Minibinder variants against a Microvirga response regulatory domain

The binder covers a helix and neighbouring loops on a response regulatory domain-containing protein from Microvirga. The helix presents a nonpolar patch of alanine and leucine side chains, bordered by acidic and amide groups. The binder is a 73-residue minibinder that meets this surface with its second and third helices. All structures and binding outcomes here are computed predictions, and none comes from an experiment.

Target sequence: MTTHATSRPLVLVLEDEALIALNLQDELQDAGYDVAGPFTTCAAALEWLGTETPGAAILDAALKDGPCREIALELGRREVPFLIYSGHHEDRQLLAEFQHITWIEKPVPSVVLVEACRQLLIGCP

Starting binder sequence: SAEEAVEEALRLVEEILDLILSMPRPSESNLDLVYFLKDYVENEGLSEEEARLFVKLLKKYKRRVKREYRAQQ

Backbone model:
Amino acid sequence: MTTHATSRPLVLVLEDEALIALNLQDELQDAGYDVAGPFTTCAAALEWLGTETPGAAILDAALKDGPCREIALELGRREVPFLIYSGHHEDRQLLAEFQHITWIEKPVPSVVLVEACRQLLIGCP
Amino acid sequence: SAEEAVEEALRLVEEILDLILSMPRPSESNLDLVYFLKDYVENEGLSEEEARLFVKLLKKYKRRVKREYRAQQ
Repeated sequence: MTTHATSRPLVLVLEDEALIALNLQDELQDAGYDVAGPFTTCAAALEWLGTETPGAAILDAALKDGPCREIALELGRREVPFLIYSGHHEDRQLLAEFQHITWIEKPVPSVVLVEACRQLLIGCP
Repeated sequence: SAEEAVEEALRLVEEILDLILSMPRPSESNLDLVYFLKDYVENEGLSEEEARLFVKLLKKYKRRVKREYRAQQ
């Protein structure tokens, strides 16, 4: 497993709303991050994780192909910090085992998500 | 107007697609994203406010794609 600590941190993004996805990509890149994705399905993100590992992730709780449980489980196994960005109150029920993870409820300005991502990367012991 | 902003967004998406397709090594992730954006702008009935924001973001994206294009020349 190769890590590139000397380059821009790589942030995995799962988001299937086009304006949110494009804005988040832009804001993350402006803040000095590389972006994996944005992925619009859990299946595509899971395939990407089969060969790559990000430094952090921003996960929509549910995409058009369902809740991103497998993604969250794999990131936890790899000890990759992540947050969940959710538009629906009931999403917490769908991913109940991740209540200890940072949850941010849509909508928020993209700068709030970028700052939360920075905190994830700084907060690693 | 909403119609004018949507037309500008579509023009930008097409310009970005043309740049990507003109590269010797087009990025698959850029192709996937730009086709997704094209379908979205064409079919989602954007408000004027949404379309204007989309135009702003597409101009920034186009600048990044232009840099990638030039780097491959």

Each variant adds a binder mutation to the baseline, meaning the best design so far, and is compared with it. The starting binder is the first baseline.

L57V shortens a leucine in binder helix 3 that rests against target Leu22, Asn23 and Asp26. The call on predicted binding is far worse. The variant cannot be placed reliably on the target, so it has no contacts to interpret. Valine branches close to the backbone and suits helices less well, which may contribute.

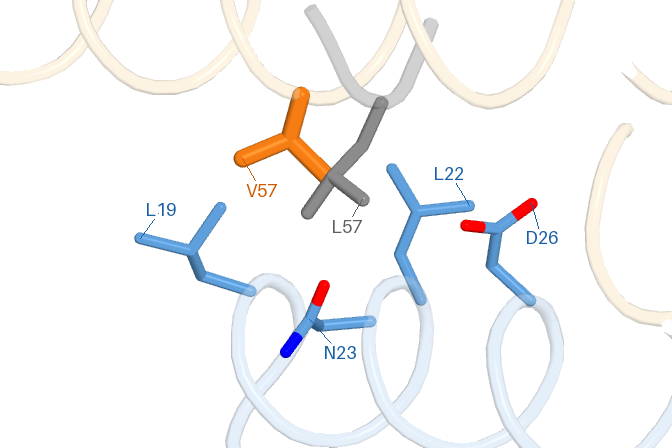
L57V near target Leu19, Leu22, Asn23 and Asp26, with the old side chain in gray, the new one in orange and target residues in blue. Throughout, dashed lines are the polar contacts of just the one model drawn; only those that persist from model to model count as bonds in the text.

Next Y61F is examined, removing the hydroxyl from a helix 3 tyrosine that lies against target Leu22. Modelled binding is essentially unaffected, and the baseline stays. Phenylalanine keeps the Leu22 contact, although binder Glu50 loses touch with target Leu19. The ring appears to do the work here.

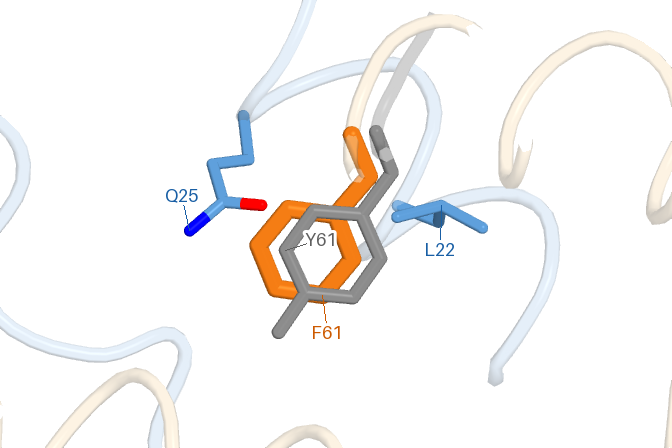
Y61F beside target Leu22 and Gln25.

The mutation L57H puts a polar ring in place of the leucine that touches target Leu22, Asn23 and Asp26. The predicted outcome is no real change, and leucine stays. Histidine contacts Leu22 and Asn23 and hydrogen bonds to the latter. Meanwhile binder Lys60 loses its salt bridge to target Asp26, and binder Glu50 leaves target Leu19, so gains and losses may cancel.

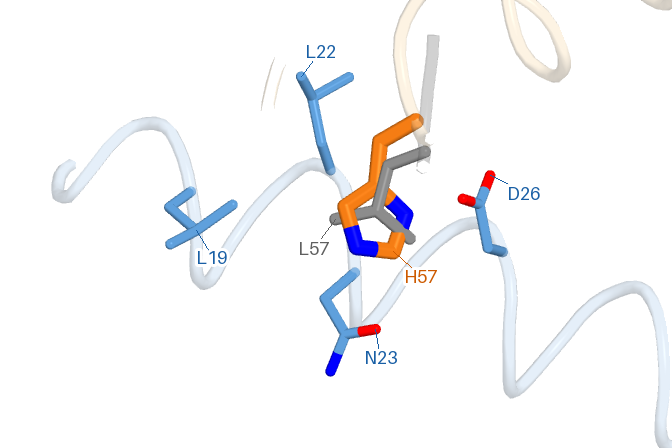
L57H with target Leu19, Leu22, Asn23 and Asp26.

F54W enlarges a helix 3 phenylalanine seated on target Ala18, Leu19 and Leu22. This variant is predicted to bind far less tightly than the baseline. No dependable bound arrangement emerges. A plausible reading is that tryptophan's double ring is too large to fit against this part of the target helix.

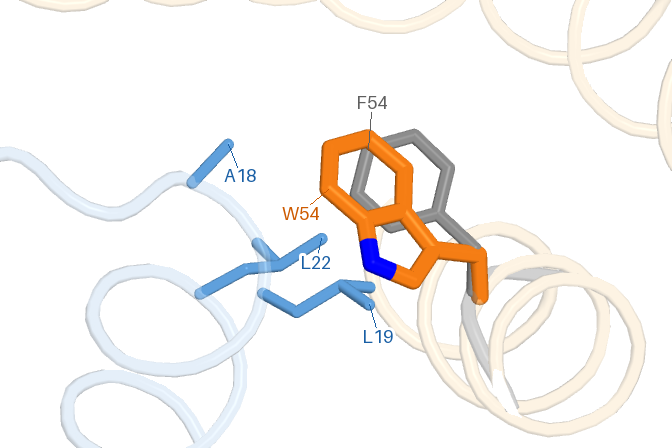
F54W laid onto the earlier design's pose, with target Ala18, Leu19 and Leu22.

Within binder helix 2, Y40L replaces a tyrosine that leans on target Ala18. The mutation sharply decreases predicted affinity. The modelled complex is too uncertain to show why, but a nonpolar side chain alone is evidently not enough at this position.

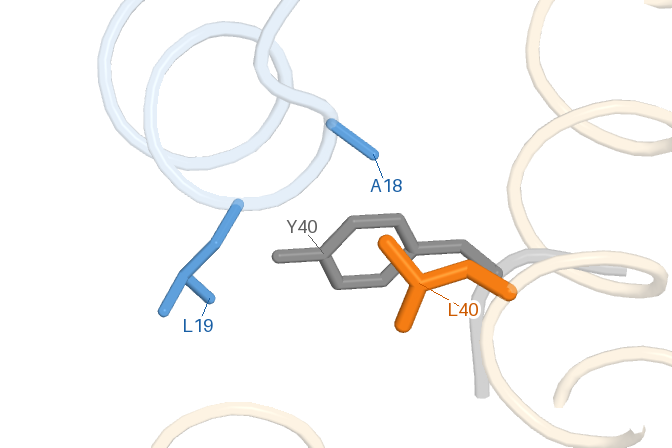
Y40L beside target Ala18 and Leu19.

Y40A trims the same tyrosine, with its contact to target Ala18, down to a methyl group. Set against the baseline, its computed affinity comes out ahead, and Y40A is carried forward. Alanine only grazes Ala18, so added contact at this position does not explain the gain. A small, helix-favoring residue may let helix 2 settle against the target in a way that neither tyrosine nor leucine allows.

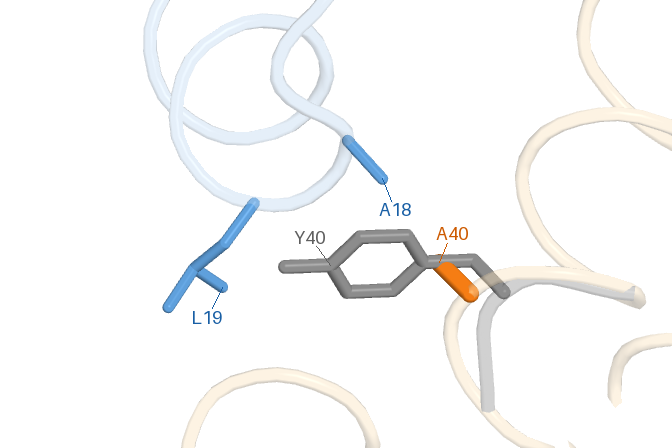
Y40A beside target Ala18 and Leu19.

L57M substitutes a longer, flexible side chain for the leucine lying across target Leu22, Asn23 and Asp26. The predicted verdict against the Y40A baseline is far worse. Methionine reaches the same target residues, so the contacts do not account for the drop.

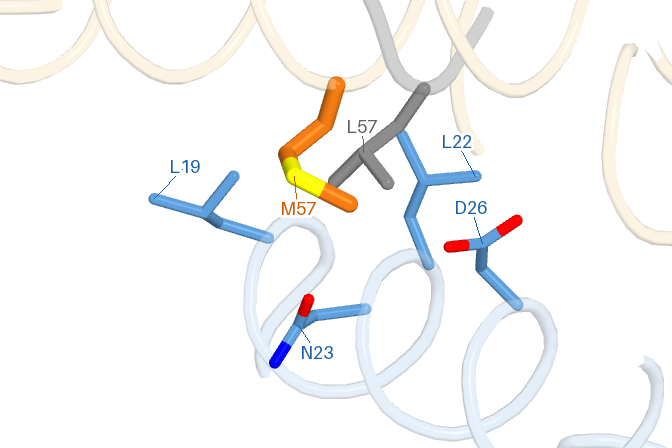
L57M with target Leu19, Leu22, Asn23 and Asp26.

Here E50Q is examined, neutralizing a helix 3 glutamate that sits against target Leu19. Predicted binding is about the same, and glutamate is retained. Glutamine only brushes Leu19. Leucine offers no partner for a charge, and this contact probably contributes little.

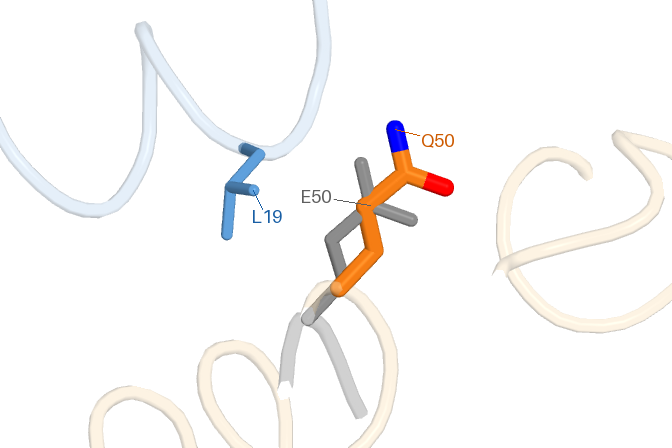
E50Q next to target Leu19.

In helix 2, L37H changes a leucine that covers target Ala18 and Leu22. The outcome for modelled binding is a steep decline. Histidine keeps Leu22 but loses Ala18, and a salt bridge gained between binder Arg64 and target Asp26 does not compensate. The likely cost is a polar ring partly buried on a surface whose side chains cannot hydrogen bond with it.

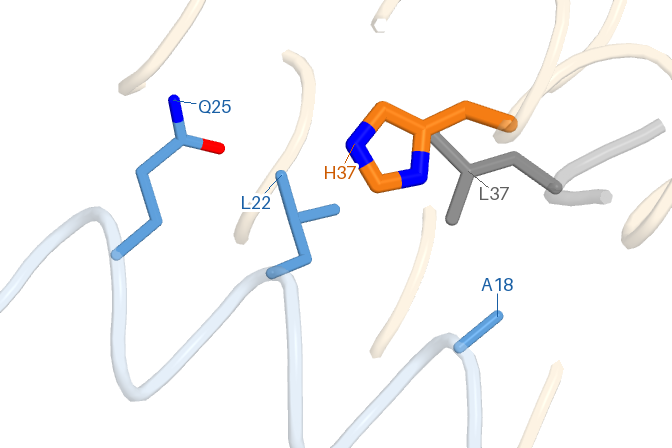
L37H with target Ala18, Leu22 and Gln25.

F36M replaces a helix 2 ring that, in this baseline, spans target Asp16, Glu17, Ala18 and Thr40. The variant is expected to bind about as tightly as the baseline and is not adopted. Methionine covers the same residues. Elsewhere binder Ser29 picks up target Gly37, while binder Phe54 loses target Leu22. A sizeable nonpolar side chain seems sufficient here, aromatic or not.

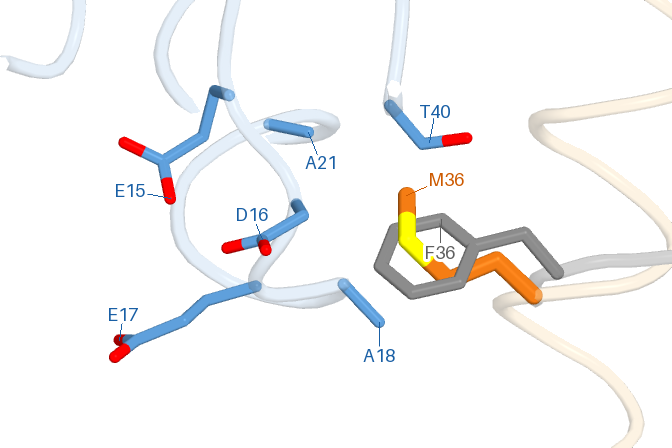
F36M among target Glu15, Asp16, Glu17, Ala18, Ala21 and Thr40.

Within the Y40A baseline, L57G removes the side chain that meets target Leu22, Asn23 and Asp26. The mutation decreases computed affinity. Glycine makes only faint contact with Leu22 and Asp26, and the salt bridge from binder Lys60 to target Asp26 disappears. In this design, nothing appears to make up for the lost packing and charge pairing.

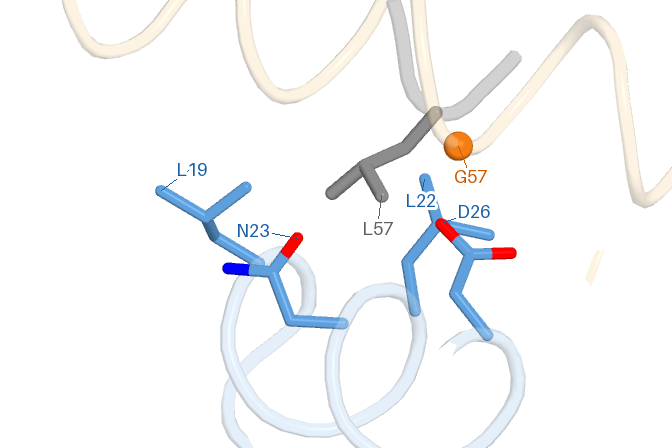
L57G with target Leu19, Leu22, Asn23 and Asp26.

D32R reverses the charge of a helix 2 aspartate that has no lasting contact with the target. Its predicted affinity comes out far ahead, making D32R/Y40A the baseline. Arginine lies along the target loop at Gly37, Pro38 and Phe39. Binder Leu33 also gains target Ala21, Leu22 and Gln25, while binder Leu57 lets go of target Asp26. The broader grip of helix 2 probably explains the gain. A positive charge may also suit this acidic surface, although the arginine shows no salt bridge.

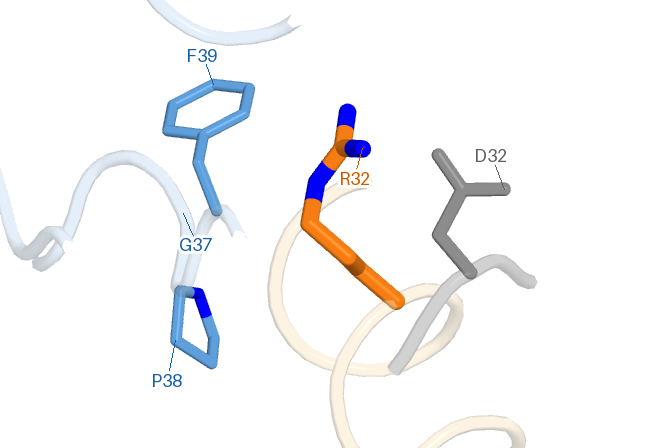
D32R beside target Gly37, Pro38 and Phe39.

R32Y exchanges that arginine, resting on target Gly37, Pro38 and Phe39, for an aromatic residue. The call on modelled binding is far worse. Tyrosine shifts to target Phe39, Thr40 and Ala44 and hydrogen bonds to Thr40, including its backbone, while binder Phe36 loses target Ala21. The hydrogen bonds apparently cannot replace arginine's charge or its placement on the loop.

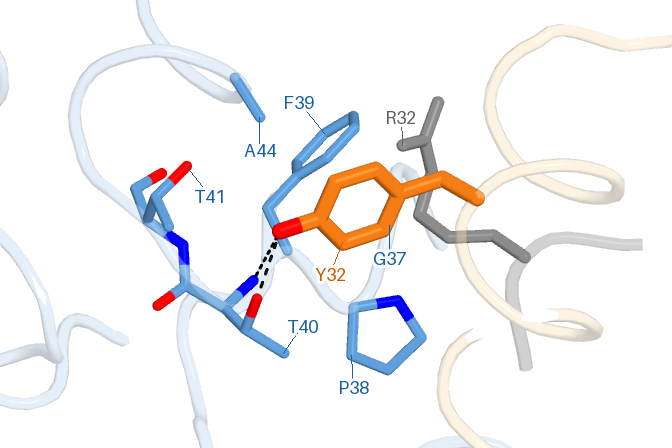
R32Y with target Gly37, Pro38, Phe39, Thr40, Thr41 and Ala44.

F36H is examined at the phenylalanine now touching target Asp16, Glu17, Ala18, Ala21 and Thr40. Predicted binding is diminished. Histidine keeps Ala18 and Thr40 and hydrogen bonds to the Asp16 backbone, and binder Ser29 bonds to the backbone of target Gly37. However, binder Arg32 loses target Gly37 and Pro38, and binder Leu33 loses target Ala21. Taken with the methionine variant, this suggests that nonpolar coverage matters more here than added polar bonds.

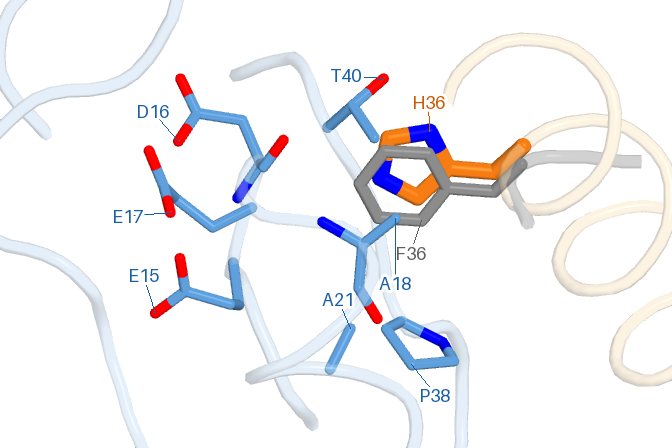
F36H among target Asp16, Glu17, Ala18, Ala21, Pro38 and Thr40.

In helix 3, R64F replaces an arginine that forms salt bridges with target Asp26 and Asp30 and both touches and hydrogen bonds to target Gln29. The predicted outcome is a large decline. Phenylalanine retains only the packing against Gln29. Binder Arg32 also loses target Pro38, and binder Leu33 loses target Ala21 and Leu22. Charge pairing at this acidic end of the helix probably steadies the wider interface.

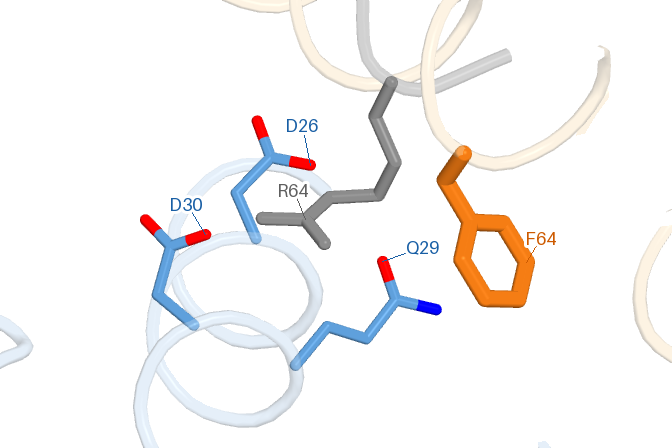
R64F facing target Asp26, Gln29 and Asp30.

S29A takes the hydroxyl off a helix 2 serine in light contact with target Gln25, Val35, Gly37 and Pro38. The variant is predicted to bind less tightly than the baseline. Alanine just reaches Gly37, while binder Arg32 loses target Gly37 and Pro38 and binder Leu33 loses target Ala21. Serine may help position its neighbours despite touching so little itself.

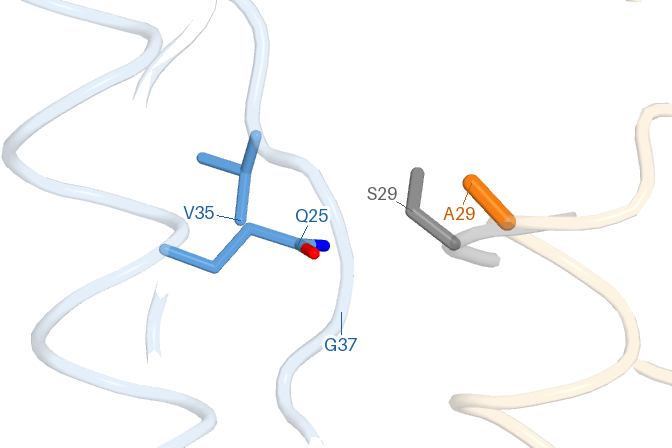
S29A near target Gln25, Val35 and Gly37.

Within the D32R/Y40A baseline, L57G removes a leucine that now rests on target Leu19, Leu22 and Asn23. The mutation increases predicted affinity and is carried forward. Glycine only skims Leu22 and Asn23, and binder Arg32 loses target Pro38, so the contacts offer no direct explanation. This time, however, binder Lys60 does not lose a salt bridge to target Asp26. With helix 2 more engaged after D32R, the binder may sit differently enough that less bulk at position 57 helps.

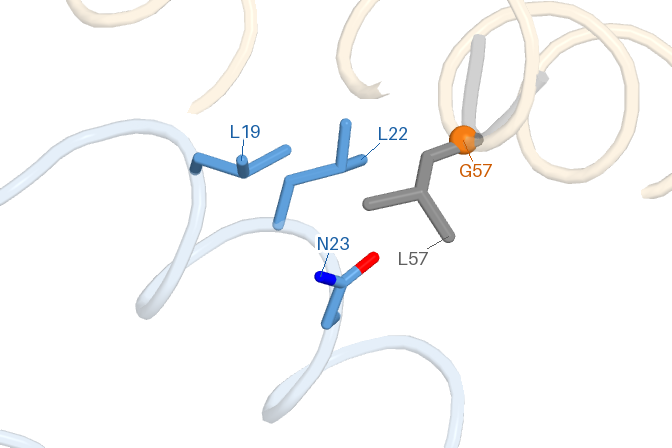
L57G with target Leu19, Leu22 and Asn23.

The best design overall is D32R/Y40A/L57G. Its predicted binding is far better than that of the starting binder, and its interface is modelled with confidence.

Final binder sequence: SAEEAVEEALRLVEEILDLILSMPRPSESNLRLVYFLKDAVENEGLSEEEARLFVKGLKKYKRRVKREYRAQQ

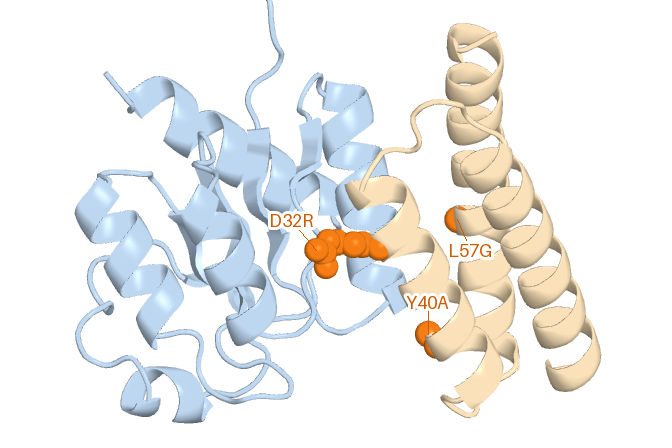
The final complex, with the target in pale blue, the binder in pale orange and the side chains changed by D32R/Y40A/L57G as orange spheres.

The predictions favor a nonpolar core over target Ala18, Leu19, Ala21 and Leu22, supplied by binder Leu33, Phe36, Leu37, Leu53, Phe54, Leu58 and Tyr61. Of these, Leu33, Leu53 and Leu58 are never varied, so their role rests on modelled contacts alone. Methionine at binder position 36 and phenylalanine at 61 are tolerated in the baselines tried, whereas histidine at 36 or 37 and tryptophan at 54 are disfavored.

Around that core, the predictions favor arginine at binder position 32 to follow the target loop, with serine at 29 nearby. They also favor positive charge opposite target Asp26 and Asp30, provided by binder Lys60 and Arg64. Tyrosine at 32 and phenylalanine at 64 both carry a heavy predicted cost.

Binder position 40 does best with alanine and poorly with leucine. At position 57, valine and methionine are disfavored where tried, and glycine is favored only once Arg32 is present, so the preferred side chain there depends on the rest of the interface.